Interviewer: The target is chymotrypsin inhibitor-2 from Pooideae: MSSVKKKPEGGNTDAAHHHSQKTEWPELVGKSVEEARKVILQDKPEARIIVLPLGTIVTMEYRIDRVRLFVDRLNTIAQVPRVG

The starting nanobody, numbered sequentially along its chain, is: QVQLQESGGGLVQAGGSLRLSCAASGGTFRIYTMGWFRQAPGKEREFVAASQWVIDETYYADSVRGRFTISRDNAKNTVYLEMNSLKPEDTAVYYCAADSEGGYFPSNPEDYSFWGQGTQVTVSS

Predicted structure:
């Protein structure tokens, strides 16, 4: 079953003062990817969101714009999203 | 190294249909997204459609929504683009792209590590 993706909603008009210091979203564990995307982009409009299966081995390189979302088999956020 | 091979391009009259295919081969990389971009003469490459395989979602540019359908064959690492109700403005070179990093907004060409050579689609009026 396919779904049509919408363009991201624009961020807060205070994008120049966005929450660049927020690097973790523990509140998103248990949420859907789409819900997580909305919250993360509101806090960090430049975020590059990556979706991976839980347990995927990743490198330790740090990317200040990247937020990885690890999802379980129900496509639910299973690990605290973090910048990096 | 992953190689992407497009096929199915050609000349078609406005209102007609074409089916593009893109097969990935030559590697053991996990492919999380496959998609299509296009570039018309004198224009920037633009996003057309993508299939995100981690959460089984599809994406379409607004200009093709309702007319194009992306689908995949997991066993063959192949993605298809069914193009219906074609218009002259769909004329472009169509490029297949694949991402092994899991990008959620698959419309960003920077998220794709592998690119095909392109196939010409020409829609005559």
């Amino acid at each position: 079953m396919s779904s049509v993706k919408k363009k991201p909603e624009g961020g807060n008009t205070d994008a120049a003062h966005h929450h660049s210091q927020k690097t973790e979203w523990p509140e998103l564990v248990g949420k859907s990817v789409e819900e997580a995307r909305k919250v993360i982009l509101q806090d960090k409009p430049e975020a590059r969101i990556i979706v991976l299966p839980l347990g995927t081995i990743v490198t330790m390189e740090y990317r200040i714009d990247r937020v990885r979302l690890f999802v379980d088999r129900l496509n639910t956020i299973a690990q605290v999203p973090r910048v990096g | 190294q992953v190689q992407l091979q497009e096929s199915g391009g050609g000349l078609v009259q406005a209102g007609g249909s074409l089916r593009l295919s893109c097969a990935a081969s030559g590697g053991t990389f996990r492919i999380y997204t496959m998609g299509w971009f296009r570039q018309a003469p004198g224009k920037e490459r633009e996003f057309v459609a993508a299939s995100q395989w981690v959460i089984d979602e599809t994406y379409y540019a607004d200009s093709v929504r309702g007319r194009f359908t992306i689908s995949r064959d997991n066993a063959k690492n192949t993605v298809y683009l069914e193009m219906n109700s074609l218009k002259p403005e769909d004329t472009a070179v169509y490029y297949c792209a694949a991402d092994s990093e899991g990008g959620y907004f698959p419309s960003n060409p920077e998220d794709y590590s592998f690119w095909g050579q392109g196939t010409q689609v020409t829609v005559s009026s």

Designer: Every structure and effect we discuss is a computed prediction, not a measurement.

Interviewer: What happens with I55Q and F105Y together in the binder?

Designer: The modelled interface deteriorates sharply. In the starting design, I55 in CDR2 rests against the target's V33 and N75, while F105 in CDR3 lies against its R37 and L41. Both swaps add polarity, and the variant has no reliable placement, so I can't divide the blame. The starting design remains our template, the best design so far.

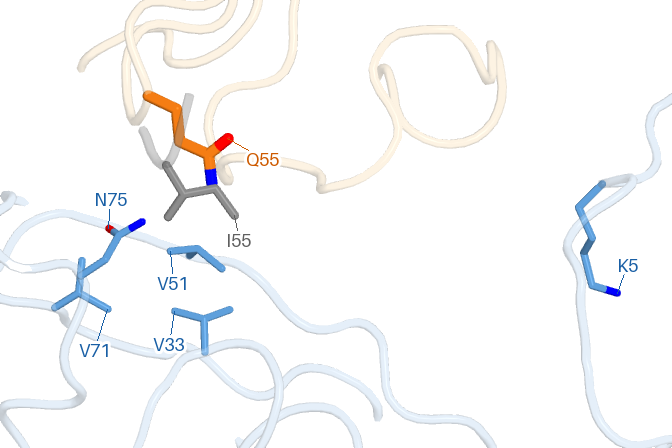
I55Q is shown near target V33, V51 and N75, with old side chains gray, new ones orange and target residues blue. Dashes in these pictures mark polar contacts in a single prediction; the discussion ignores those that don't recur across predictions.

Interviewer: How about G103V with Y104L, in CDR3?

Designer: That is a better predicted binder, and it becomes the template. G103 only grazes the target's I49 and I50, whereas valine packs against I50. L104 keeps the tyrosine's contacts with target V33, R37, I49 and V51, including the backbone hydrogen bond to I49, but loses the hydrogen bond to E34. The binder's E101 also gains contact with I50 and salt bridges to target R48 and R66. Valine may help seat the loop, though this pair doesn't isolate its effect.

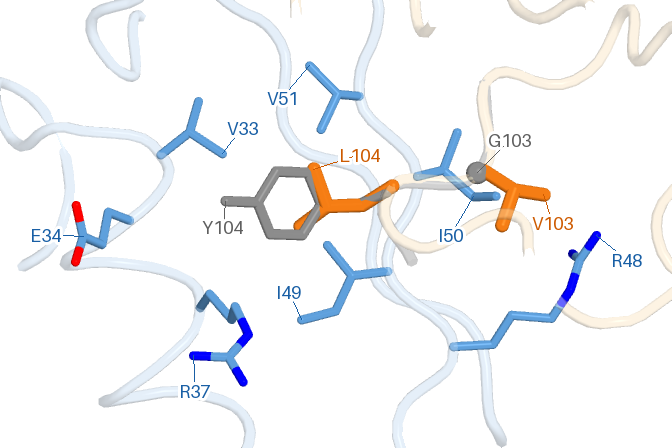
G103V and Y104L are shown with target V33, R37, I49, I50 and V51.

Interviewer: And R30S combined with V103G and L104Y?

Designer: The modelled interaction gets weaker, so the template stays. Position 30 in CDR1 makes no lasting contact with either side chain. Glycine gives up the packing on target I50, the returning tyrosine engages only R37 and I49, and the binder's E101 loses its new contacts. The CDR3 reversions look like the likelier cause.

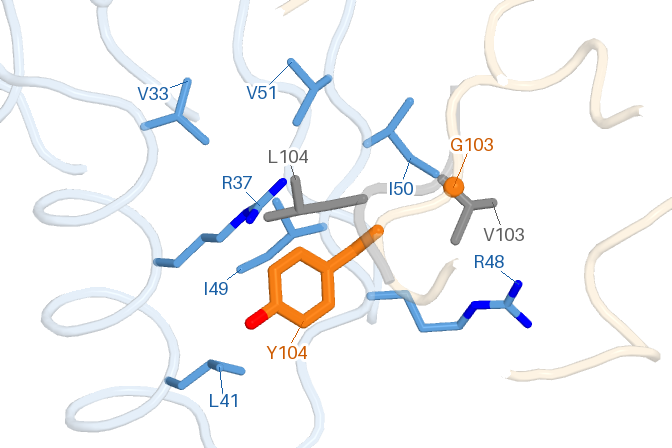
V103G and L104Y are shown with target R37, R48, I49 and I50.

Interviewer: What does I55Q do alone?

Designer: It is predicted to be very harmful. The isoleucine sits against target V33 and N75, and with glutamine the binder finds no convincing position. I infer that this spot suits a branched hydrocarbon better than a flexible polar amide.

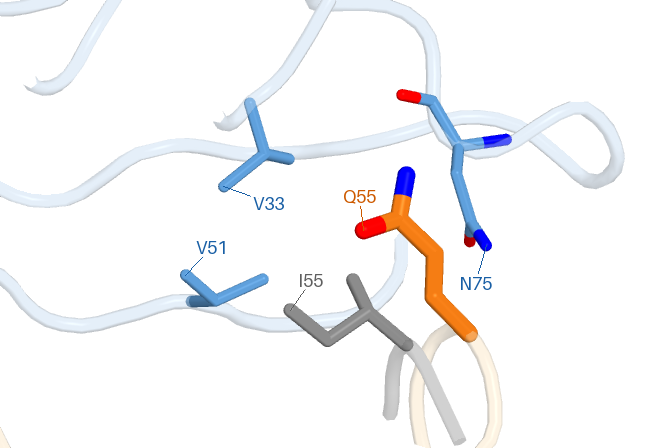
I55Q is laid onto the earlier design's pose beside target V33, V51 and N75.

Interviewer: And I55G?

Designer: The modelled interface again deteriorates badly, with no dependable pose. Glycine leaves no side chain to meet target V33 and N75. Taken with glutamine, this suggests the position needs nonpolar bulk. We keep I55.

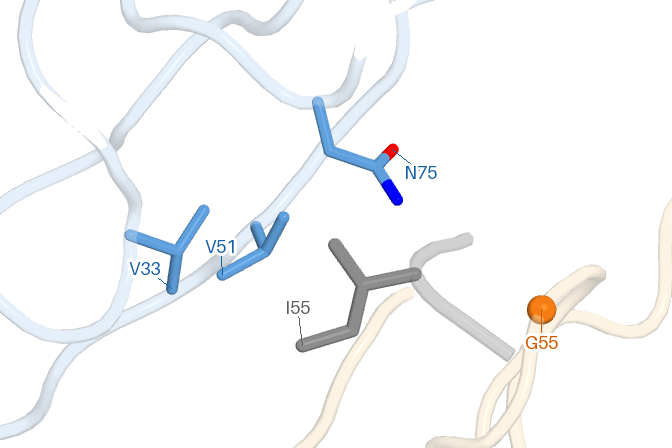
I55G is laid onto the earlier design's pose beside target V33, V51 and N75.

Interviewer: What about G102V in CDR3?

Designer: It makes a much poorer predicted binder and is dropped. G102 forms a backbone-to-backbone hydrogen bond with V51 on a target strand. The valine variant can't be placed reliably, perhaps because a branched side chain crowds that close approach or disfavors the backbone shape glycine allows.

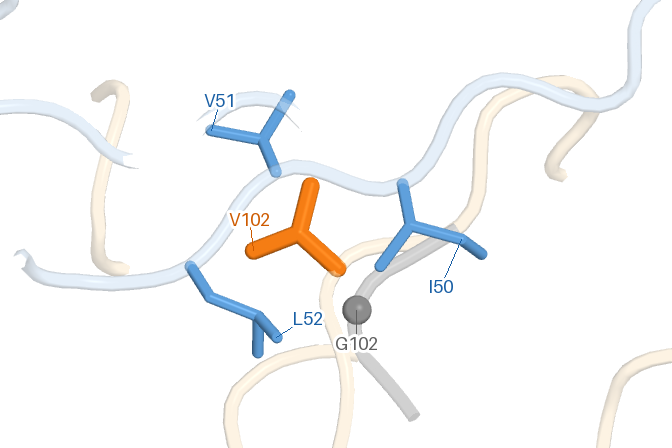
G102V is laid onto the earlier design's pose beside target I50, V51 and L52.

Interviewer: How does Y32I fare in CDR1?

Designer: The swap is predicted to be harmful, so Y32 stays in the template. Tyrosine leans on the target's L52, while isoleucine merely brushes V51 and L52. Being hydrophobic is evidently not enough, and the shorter side chain may lack the reach.

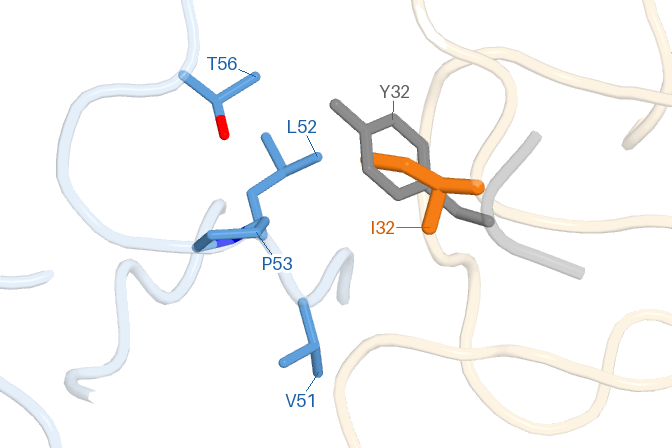
Y32I is shown with target V51, L52 and P53.

Interviewer: Suppose I55Q, L104Q and F105D come together?

Designer: The modelled interaction gets far weaker, and no credible complex emerges. Three nonpolar side chains turn polar or charged: I55 at target V33 and N75, L104 at V33, R37, I49 and V51, and F105 at R37. Since I55Q is already damaging alone, this says little about the other two. None is kept.

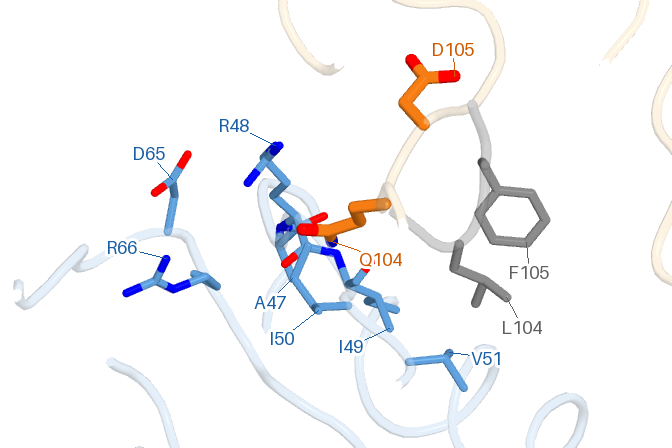
L104Q and F105D are laid onto the earlier design's pose near target R48, I49, I50 and V51.

Interviewer: What about F105Y by itself?

Designer: The modelled interface improves, giving a new template. The ring still lies against R37 on the target's helix, and the added hydroxyl hydrogen-bonds to nearby E34. That bond plausibly explains the gain. It also points to I55Q as the trouble when those two swaps are paired.

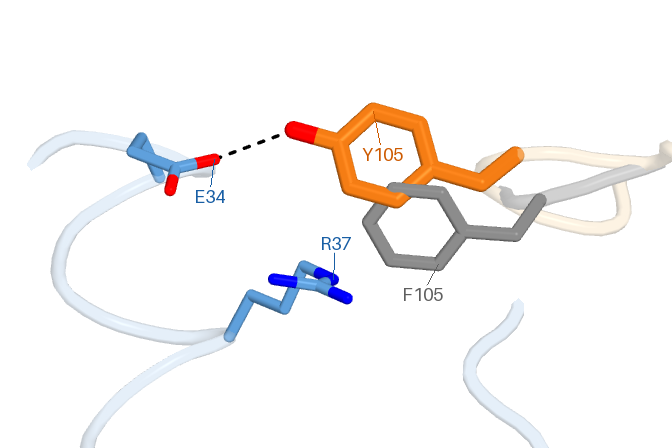
F105Y is shown with target E34 and R37.

Interviewer: What comes of Y32K, L104Y and Y105R?

Designer: Together they are predicted to be helpful, and all three enter the template. K32 still packs on target L52, presumably through its long hydrocarbon stem. Y104 keeps the leucine's contacts with V33, R37 and I49, adds V51, and takes over hydrogen bonding to E34. R105 makes no persistent contact, and the binder's I55 loses its contact with V33. The contacts show both gains and losses, so no one swap can take the credit.

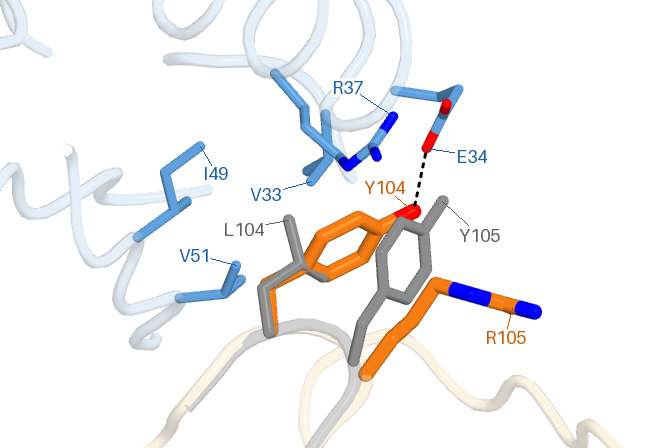
L104Y and Y105R are shown with target V33, E34, R37, I49 and V51.

Interviewer: How about K32H with E101K?

Designer: That variant is a far poorer predicted binder, and the template stands. K32 rests on target L52, while E101 packs on I50 and forms a salt bridge with R48. Lysine at 101 would replace attraction to that arginine with repulsion. But no trustworthy pose remains to confirm this, and the histidine may contribute too.

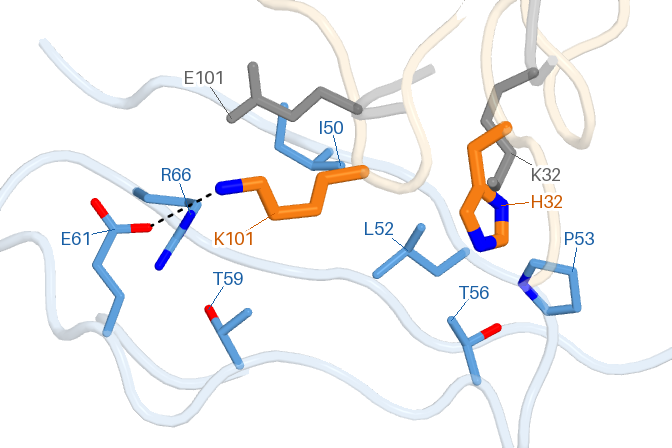
K32H and E101K are shown with target I50, L52, P53 and R66.

Interviewer: And K32Y with V103G?

Designer: The modelled interaction weakens greatly, so neither is kept. Y32 touches target P53 as well as L52, but G103 only skims I49 and I50. The binder's E101 loses both R48 and I50, its Y104 loses the bond to E34, and its R105 ends up near the similarly charged R48. Losing valine may unsettle the whole loop.

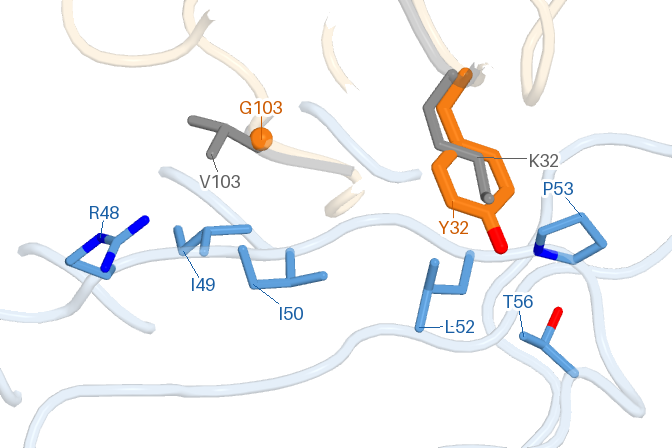
K32Y and V103G are shown with target R48, I49, I50, L52 and P53.

Interviewer: What if K32G, V103A and Y104F are combined?

Designer: They are predicted to be severely harmful, and are set aside. Each removes something: the side chain on target L52, part of the bulk against I50, and the hydroxyl that reaches E34. With no believable placement for the variant, I can't say which loss matters most.

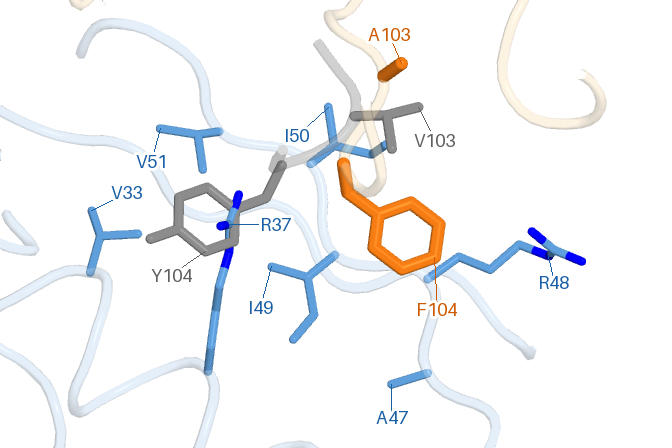
V103A and Y104F are shown with target V33, R37, I49, I50 and V51.

Interviewer: How does K32Y do alongside I55Q?

Designer: The modelled interface deteriorates greatly, leaving the pose uncertain and the template unchanged. Here I55 packs on target N75 and also makes a backbone hydrogen bond to it. Tyrosine at 32 can reach L52 in other designs, so I suspect the glutamine more.

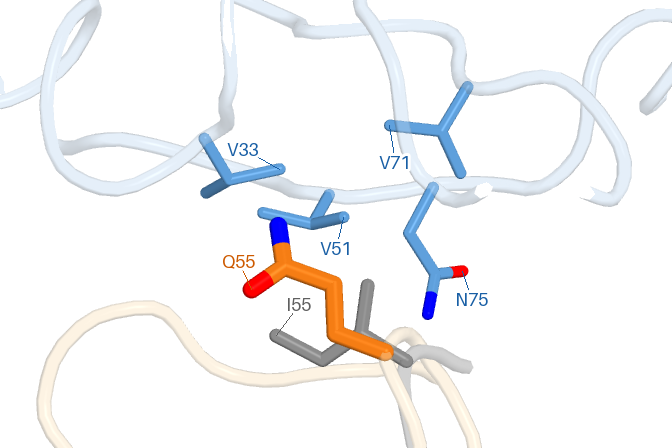
I55Q is laid onto the earlier design's pose beside target V33, V71 and N75.

Interviewer: What is the effect of V103G alone?

Designer: The binder is predicted to be much poorer. Without the valine that covers target I50, it has no well-defined position. This isolates V103 as important to the template, probably through both its packing and its restraint on the loop. It stays.

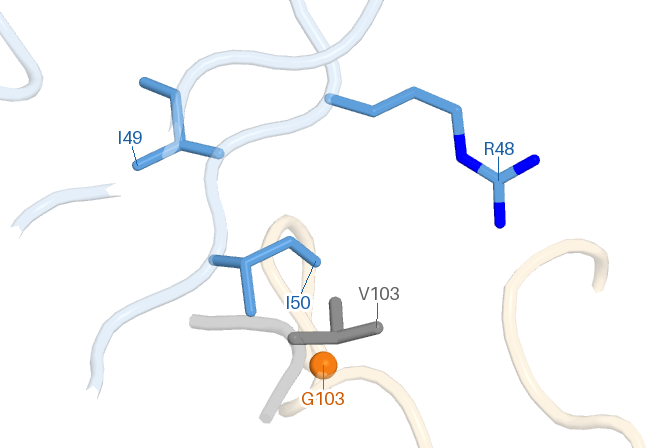
V103G is shown with target R48, I49 and I50.

Interviewer: And I55Q with N108K?

Designer: The modelled interaction becomes much weaker, and the pair is dropped. N108 in CDR3 has no regular contact with the target, whereas I55 holds N75. No reliable complex appears, and I55Q could account for that without any effect from the lysine.

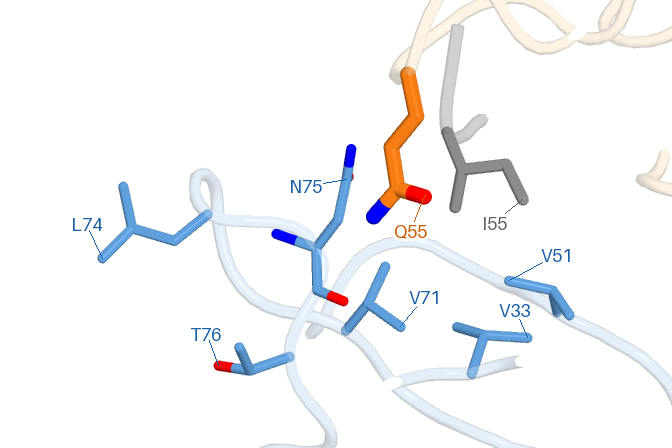
I55Q is laid onto the earlier design's pose beside target V33, V71, L74 and N75.

Interviewer: What does I55Q do as a single swap in this template?

Designer: It is predicted to be highly harmful here too, and the placement becomes unreliable. Glutamine could in principle make the same backbone bond to target N75, so the isoleucine side chain seems to matter even without its V33 contact. It remains in place.

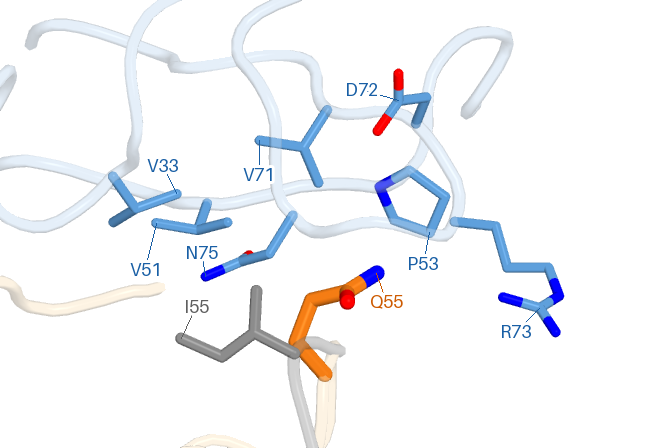
I55Q is shown with target V33, V51, V71 and N75.

Interviewer: How about Y104H?

Designer: The modelled interface deteriorates steeply, with no convincing pose. Y104 spans target V33, R37, I49 and V51, with hydrogen bonds to E34 and the I49 backbone. Histidine is smaller and more polar. Leucine works here in an earlier template without bonding to E34, so nonpolar coverage is probably what histidine lacks.

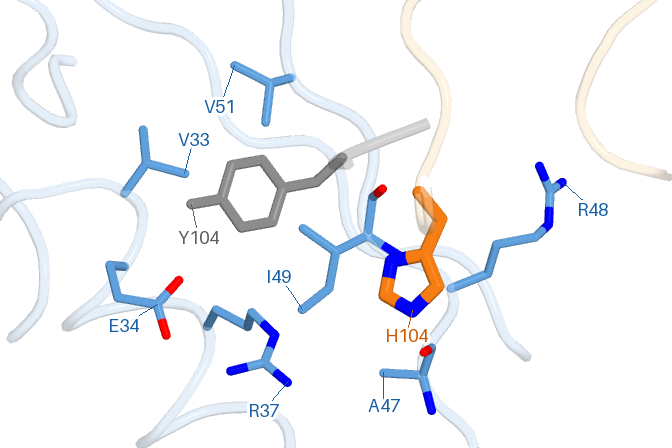
Y104H is laid onto the earlier design's pose beside target V33, E34, R37, I49 and V51.

Interviewer: Which design comes out best overall?

Designer: The template that comes from Y32K, L104Y and Y105R. Its net changes from the start are Y32K, G103V and F105R. It is a far better predicted binder than the starting design, though its modelled interface carries only moderate confidence.

Its sequence is: QVQLQESGGGLVQAGGSLRLSCAASGGTFRIKTMGWFRQAPGKEREFVAASQWVIDETYYADSVRGRFTISRDNAKNTVYLEMNSLKPEDTAVYYCAADSEGVYRPSNPEDYSFWGQGTQVTVSS

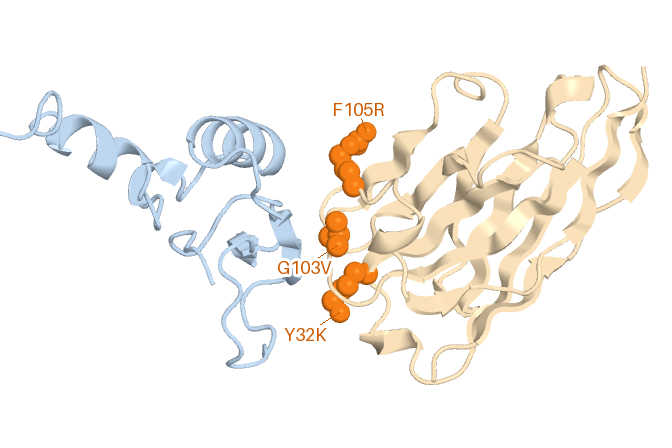
The whole final complex shows the target in pale blue and the binder in pale orange, with side chains that differ from the start as orange spheres.

Interviewer: What does this target want from a binder?

Designer: The predictions favor a CDR3 that lies along the target's strand, with backbone bonds from G102 to target V51 and from Y104 to target I49. They favor glycine at 102, valine at 103 to cover target I50, and an acidic residue at 101 facing target R48. Position 104 suits a large, mostly nonpolar side chain between helix and strand. A tyrosine hydroxyl can reach target E34 from either 104 or 105, although the best design makes no steady contact through 105.

Outside CDR3, they favor isoleucine at 55 against target N75 and a long side chain at 32, lysine or tyrosine, reaching target L52. The binder's V54 packs on target V51, L52 and P53, but no variant tests it.

The predictions argue against glutamine or glycine at 55, isoleucine at 32, valine at 102, glycine at 103 and histidine at 104. A positive charge at 101 also looks unfavorable, though that evidence comes only from a paired swap.